The target is the LytS signal transduction histidine kinase of Clostridium beijerinckii, possibly a single domain of it.

Target sequence: MGSSHHHHHHSQGSMLNNMLITNEIKQHVDSSLDNFNQYILNGTPSKKESYNNEVILAKQKIGNLKKNSDDVNQYILRDLDNTLDSYIESSKNTISAYENKEGYVFYYDDFVAAKNIASYCDAYASTLMQNFLEANSIAYKELNRNSS

Starting nanobody, numbered sequentially along the chain: QVQLQESGGGLVQAGGSLRLSCAASGNISNIMLSGWYRQAPGKERELVASITVLDVTKYADSVKGRFTISRDNAKNTVYLQMNSLKPEDTAVYYCAASLRVDPRTDRLSEDDVRYWGQGTQVTVSS

Folding the sequences together gives this model.
Amino acid sequence: MGSSHHHHHHSQGSMLNNMLITNEIKQHVDSSLDNFNQYILNGTPSKKESYNNEVILAKQKIGNLKKNSDDVNQYILRDLDNTLDSYIESSKNTISAYENKEGYVFYYDDFVAAKNIASYCDAYASTLMQNFLEANSIAYKELNRNSS
Amino acid sequence: QVQLQESGGGLVQAGGSLRLSCAASGNISNIMLSGWYRQAPGKERELVASITVLDVTKYADSVKGRFTISRDNAKNTVYLQMNSLKPEDTAVYYCAASLRVDPRTDRLSEDDVRYWGQGTQVTVSS
Repeated sequence: MGSSHHHHHHSQGSMLNNMLITNEIKQHVDSSLDNFNQYILNGTPSKKESYNNEVILAKQKIGNLKKNSDDVNQYILRDLDNTLDSYIESSKNTISAYENKEGYVFYYDDFVAAKNIASYCDAYASTLMQNFLEANSIAYKELNRNSS
Repeated sequence: QVQLQESGGGLVQAGGSLRLSCAASGNISNIMLSGWYRQAPGKERELVASITVLDVTKYADSVKGRFTISRDNAKNTVYLQMNSLKPEDTAVYYCAASLRVDPRTDRLSEDDVRYWGQGTQVTVSS
């Protein structure tokens, strides 16, 4: 009878999947910001649609990581999720002001804030990636010690 | 774990300058905000300056224009350049780090500080 009960046990497959999801979150945030910037510059409706879709995907994938992550990463994921909500608020305020034909002076602060907040999202995602990478390295060392 | 090690404190005459250093080691990639607090005898600890991973800086009103916070990522070190020092700047200075940033304010809250240095004494004589 072995001890096999372990909600905190992370397989190498689970860690690789979490690293892939984390990278996708970074890509969705970066793409959302790029589409947001292009929409404010050009007013192209497909850029607004792409911005919205990338936000939704980022939110969904953060939720996926919350299901699979340990206690330390839960705090980072909460802070990432809240930061993404702040990005959405600033970017939607900018879009609303732009669409109501308010002058650039009226929405400049929200426009700059959206860019800066997206950069904090990237910083949190980089921290998650480093944590998953370090955990995977530890698991690999333990496997090699046992297999030899 | 993160370990913070301050250096650069000491005794200096009013009008002089000091540069404090805070070297970080360990899981430093998790740090989102770094800063300096100070505590004079019999007083509450107060935020002096902070800097985010995006190099956004904030200062206490009492030190604006005299103190400069900066980072050197290659050395994992945060600096506080203190110019035009006054006797009122006499305190123990603590390096502080947080694993989060409030994106609306960019400010370091003491409640968010996860790691503290041991403190370094700065004494400014008349």

All structures and binding outcomes here are predicted by computer, and none is measured.

The first design makes the swap Val101Tyr in the binder's CDR3 loop. The starting nanobody has no reliable placement on the target, so the valine has no known partners. The swap is predicted to weaken binding. The placement stays uncertain, leaving no structural explanation.

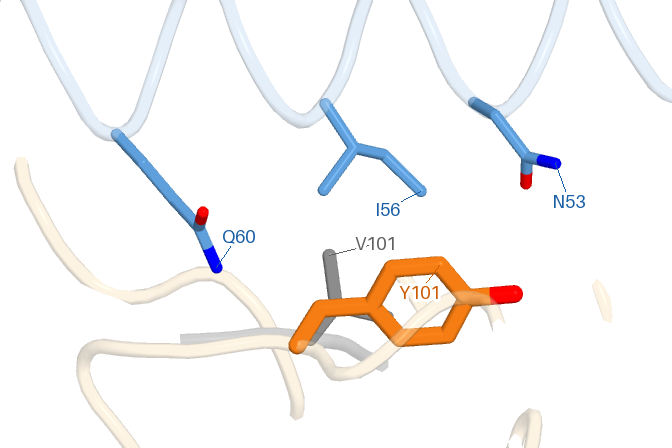
Val101Tyr with target Asn53, Ile56 and Gln60, the old binder overlaid on the new pose; in close-ups, old side chains are gray, new ones orange and target residues blue. In every panel, a dashed line is a polar contact in that particular model; the description keeps to bonds found in a majority of the models.

Next, Arg100Pro replaces the neighbouring CDR3 residue, whose contacts are equally unknown. Were the binder to take on this swap, the expected result would be a loss of binding. Proline restricts the backbone and may distort the loop, though no dependable pose confirms this.

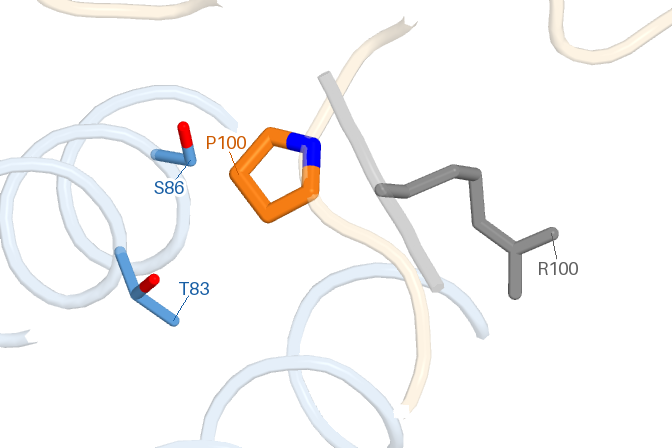
Arg100Pro with target Thr83 and Ser86, the old binder overlaid on the new pose.

Ser29Leu and Asn30Asp together alter two small polar CDR1 residues, again without assignable partners. Predicted affinity, with the starting nanobody as reference, decreases. The binder still finds no definite site, and neither swap can be singled out.

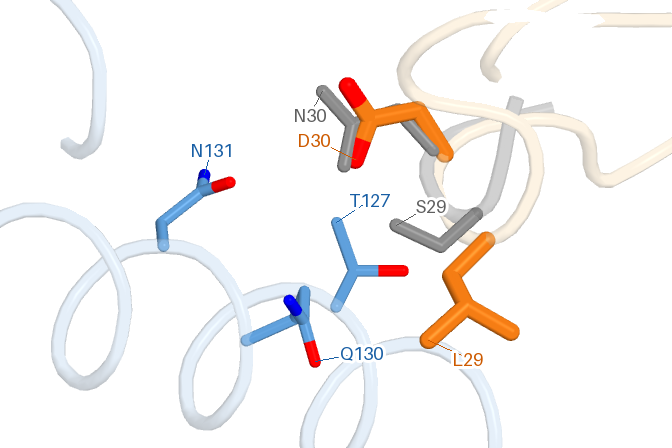
Ser29Leu and Asn30Asp with target Thr127, Gln130 and Asn131.

Arg100Tyr exchanges the CDR3 arginine's charge for an aromatic ring. In this model, it appears to leave the binder worse at binding the target. The pose is too uncertain to say why, and the starting nanobody remains the best design so far.

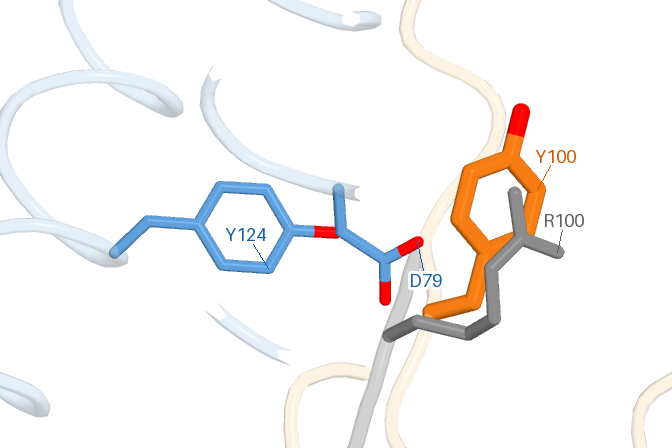
Arg100Tyr with target Asp79 and Tyr124.

Ile28Val and Ser29Phe change adjacent CDR1 residues, neither with established contacts. The pair is predicted to improve binding and is carried forward. The binder now settles on a helical face of the target, where Phe29 lies against Gln130 and hydrogen-bonds through its backbone to Thr127. Val28 makes no consistent contact. The ring may help anchor the loop, but its contribution cannot be separated from the valine's.

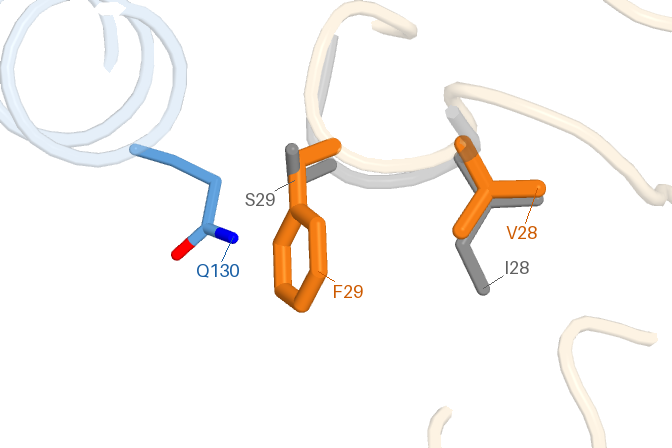
Ile28Val and Ser29Phe with target Gln130.

Pro103Leu and Arg104Tyr replace a CDR3 proline that rests on target Ile117 and an arginine that forms a salt bridge with target Glu89. Adopting both would be expected to cost binding. The pose becomes unreliable, perhaps because tyrosine cannot pair with the glutamate's charge, or because the loop loses the proline's rigidity.

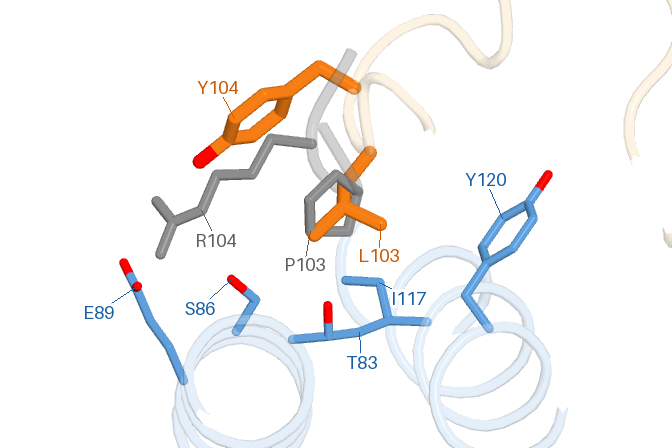
Pro103Leu and Arg104Tyr with target Thr83, Ser86, Glu89, Ile117 and Tyr120.

Val53Phe in CDR2 is combined with Val101Leu in CDR3. Val53 only grazes target Ala123, while Val101 sits against target Tyr120 and makes a backbone hydrogen bond to Tyr124. Relative to the best design so far, computed affinity falls sharply. The binder loses its defined placement, and either larger side chain could be crowding the interface.

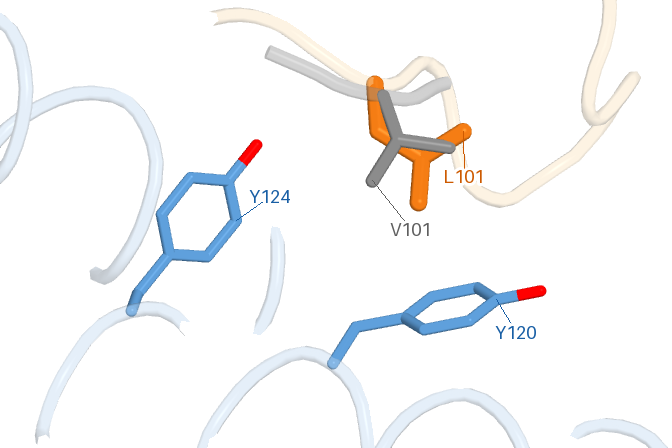
Val101Leu with target Tyr120 and Tyr124.

Phe29Leu removes the CDR1 ring that lies on target Gln130, at a position whose backbone bonds to Thr127. In the model, the binder appears no better or worse at binding. Leucine preserves both contacts, suggesting that a sizeable hydrophobic side chain suffices. The earlier loss with Leu29 may therefore reflect its different neighbours, Ile28 and Asp30. Phe29 stays.

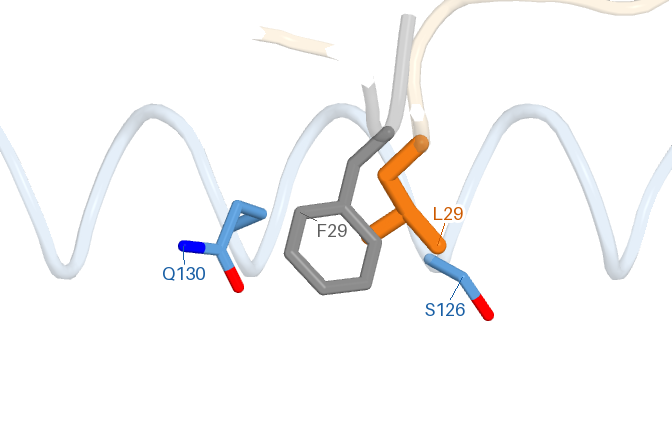
Phe29Leu with target Ser126 and Gln130.

Asp106Glu lengthens a CDR3 side chain that both touches and hydrogen-bonds to target Tyr120. The swap greatly improves predicted binding and is kept. Glutamate makes the same contacts, and the binder's Pro103 now also meets Tyr120. The extra methylene may let the carboxylate reach the tyrosine while the loop seats more comfortably, although the contacts alone hardly explain so large a gain.

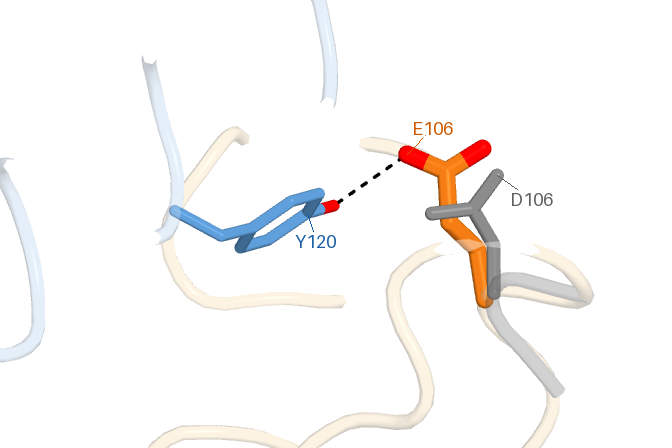
Asp106Glu with target Tyr120.

The next design pairs Asn30Leu with Pro103Val. In CDR1, Asn30 contacts target Thr127 and hydrogen-bonds to Asn131; in CDR3, Pro103 rests on target Thr83, Ile117 and Tyr120. Were the binder to take on both, predicted binding would improve, so this becomes the best design so far. Leu30 merely brushes Ile76 and Thr127, and Val103 retains Ile117 and Tyr120. The binder's Phe29, however, spreads onto target Asn131 and Glu134. That broader contact may outweigh the lost hydrogen bond, though neither swap can claim the credit alone.

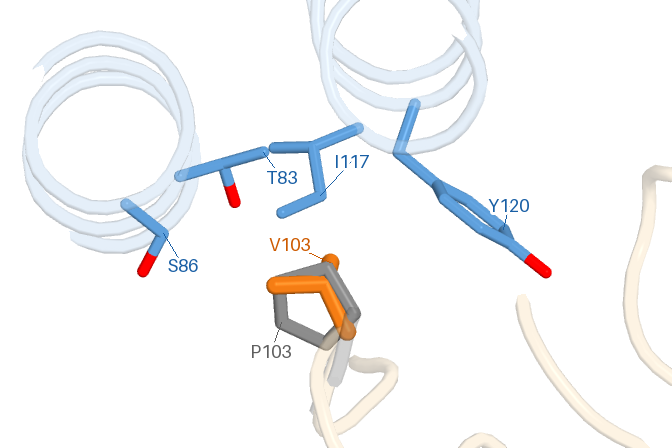
Pro103Val with target Thr83, Ser86, Ile117 and Tyr120.

Leu54Gly strips away a CDR2 side chain that covers target Ser119 and Tyr120. Modelled affinity following the swap decreases. Glycine scarcely reaches either residue, and the interface shifts: the binder's Phe29 trades Asn131 and Glu134 for Thr127, Met32 gains Tyr120, and Val101 loses its packing against Tyr124. The leucine's bulk probably helps hold the binder in register.

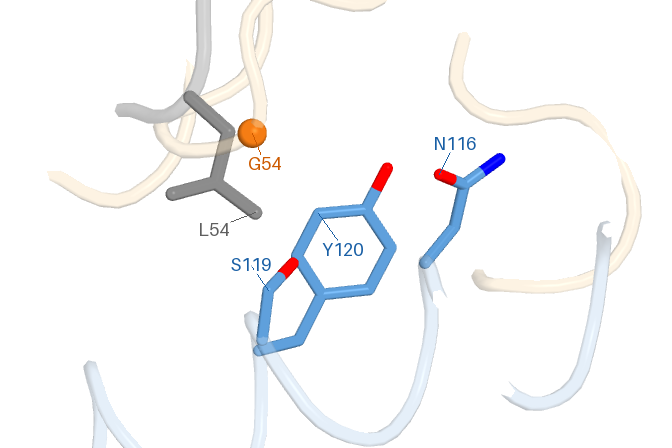
Leu54Gly with target Asn116, Ser119 and Tyr120.

Arg100Lys keeps the positive charge of a CDR3 residue now seen to skim target Asp79 and Tyr124. In this model, binding appears about the same, and the swap is not kept. The lysine lies near the like charge of target Arg78 without evident penalty, as might be expected at the interface's edge.

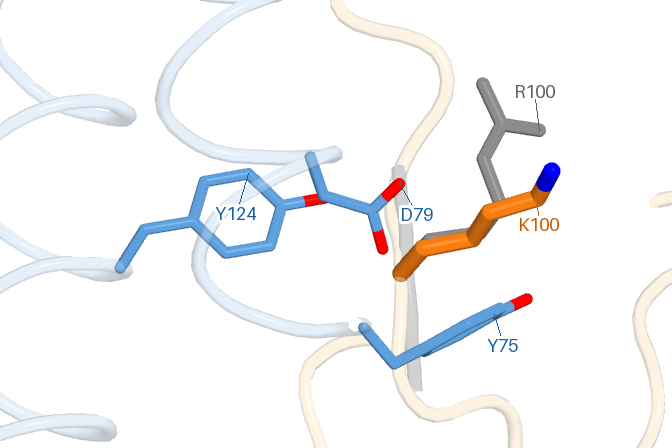
Arg100Lys with target Tyr75, Asp79 and Tyr124.

Met32Tyr changes a CDR1 residue nestled against target Ala123 and Tyr124. The swap is predicted to weaken binding severely. No trustworthy pose remains, which suggests that a rigid ring cannot fit the space occupied by flexible methionine.

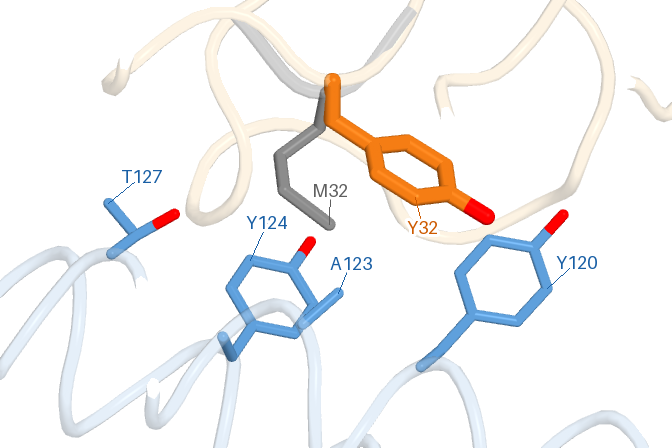
Met32Tyr, overlaid on the earlier design's pose, with target Tyr120, Ala123, Tyr124 and Thr127.

Arg100Ser removes both the length and the charge of the arginine that skims target Asp79 and Tyr124. The expected result would be essentially no change in binding. Serine keeps those faint contacts, and the binder's Arg104 gains one with target Ile117. The charge thus seems dispensable, and the earlier losses with proline and tyrosine may reflect loop shape or bulk. Arg100 is retained.

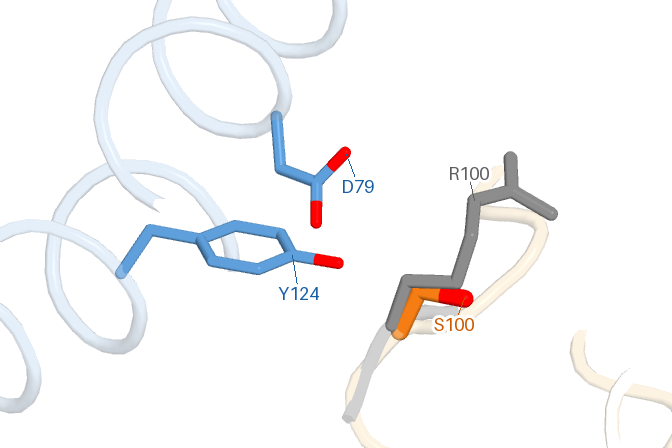
Arg100Ser with target Asp79 and Tyr124.

Leu54Asn and Glu106Asp alter two residues that contact target Tyr120, the leucine also covering Ser119 and the glutamate accepting a hydrogen bond from the tyrosine. Against the best design so far, predicted affinity decreases. Both new residues keep their Tyr120 contacts and add hydrogen bonds to target Asn116, with Asn54 also bonding to Ser119. Yet the binder's Arg104 loses its bonds to target Ser86 and Ser90. New hydrogen bonds need not pay when polar groups must shed water to form them, and undoing the earlier Asp106Glu gain could itself account for the loss.

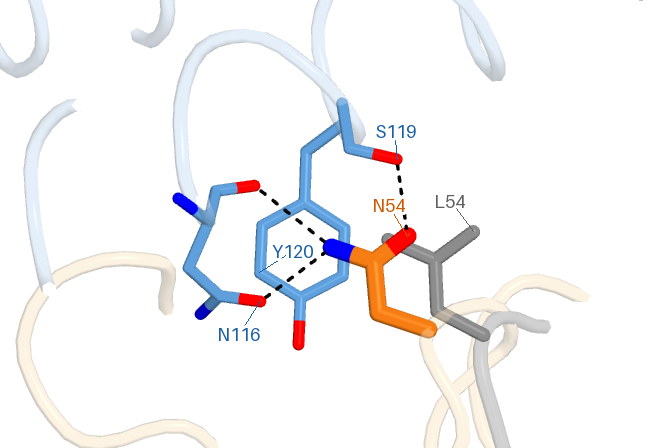
Leu54Asn with target Asn116, Ser119 and Tyr120.

Val101Leu is now tried alone, where the CDR3 valine lies against both target Tyr120 and Tyr124. In this model, it appears to leave the binder worse at binding. Leucine keeps Tyr120 and the backbone bond to Tyr124 but no longer packs against the latter. The compact valine seems better shaped to meet both rings.

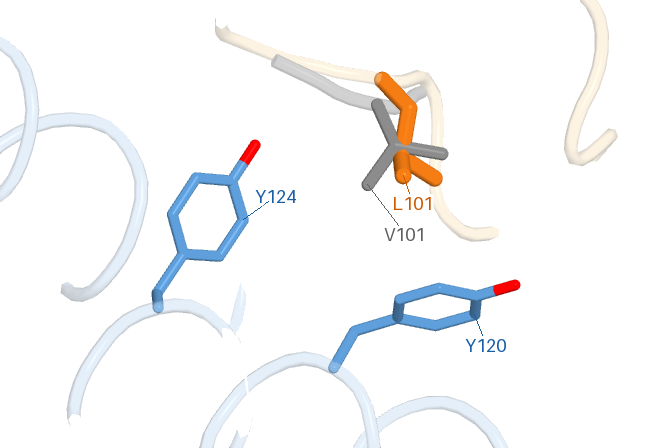
Val101Leu with target Tyr120 and Tyr124.

Thr52Ile replaces a CDR2 threonine that touches and hydrogen-bonds to target Tyr120. The swap greatly weakens predicted binding. Isoleucine still touches the ring but has no hydroxyl to bond with it. Elsewhere, the binder's Phe29 loses its bond to Thr127, Met32 leaves Ala123 and Val53 leaves Tyr120. The small polar threonine probably positions the wider interface.

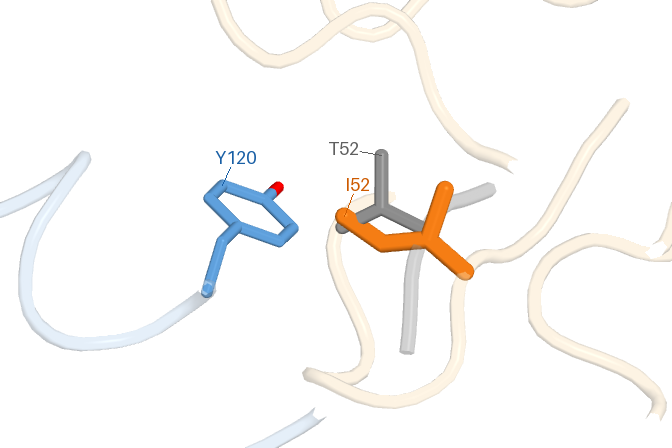
Thr52Ile with target Tyr120.

Val103Pro and Glu106Gly change the CDR3 valine resting on target Ile117 and Tyr120 and the glutamate bonded to Tyr120. Were the binder to take on both, a large loss of binding would be expected. Pro103 meets Thr83 and Ile117 but misses Tyr120, and Gly106 makes no lasting contact. The binder's Arg104 again loses its bonds to Ser86 and Ser90. Since proline served in earlier designs, the missing glutamate is the likelier cause, though it is not isolated here.

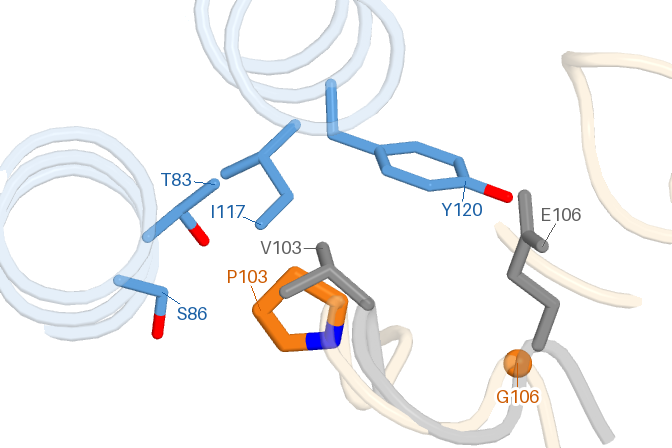
Val103Pro and Glu106Gly with target Thr83, Ser86, Ile117 and Tyr120.

The best design overall carries Ile28Val, Ser29Phe, Asn30Leu, Pro103Val and Asp106Glu. It has a well-defined modelled interface and is predicted to bind far better than the starting nanobody.

Final sequence: QVQLQESGGGLVQAGGSLRLSCAASGNVFLIMLSGWYRQAPGKERELVASITVLDVTKYADSVKGRFTISRDNAKNTVYLQMNSLKPEDTAVYYCAASLRVDVRTERLSEDDVRYWGQGTQVTVSS

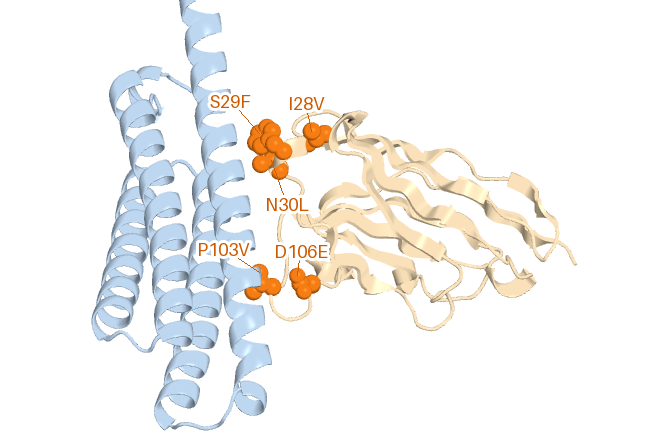
The final complex, with the target pale blue, the binder pale orange and side chains that differ from the start as orange spheres.

The predictions favor a binder that surrounds target Tyr120. Binder Thr52 and Glu106 supply hydrogen bonds to it, with glutamate preferred over aspartate, while Val53, Leu54, Val101 and Val103 supply aliphatic packing. Flexible Met32 and compact Val101 suit the neighbouring surface at target Ala123 and Tyr124. On one flank, a large hydrophobic residue at binder position 29 covers target Gln130; on the other, positively charged Arg104 pairs with target Glu89 and bonds to Ser86 and Ser90. Binder position 100 tolerates arginine, lysine or serine. The predictions argue against enlarging binder residues 32 and 101, replacing the threonine at 52 with a purely hydrophobic residue, or shortening the side chains at 54 and 106.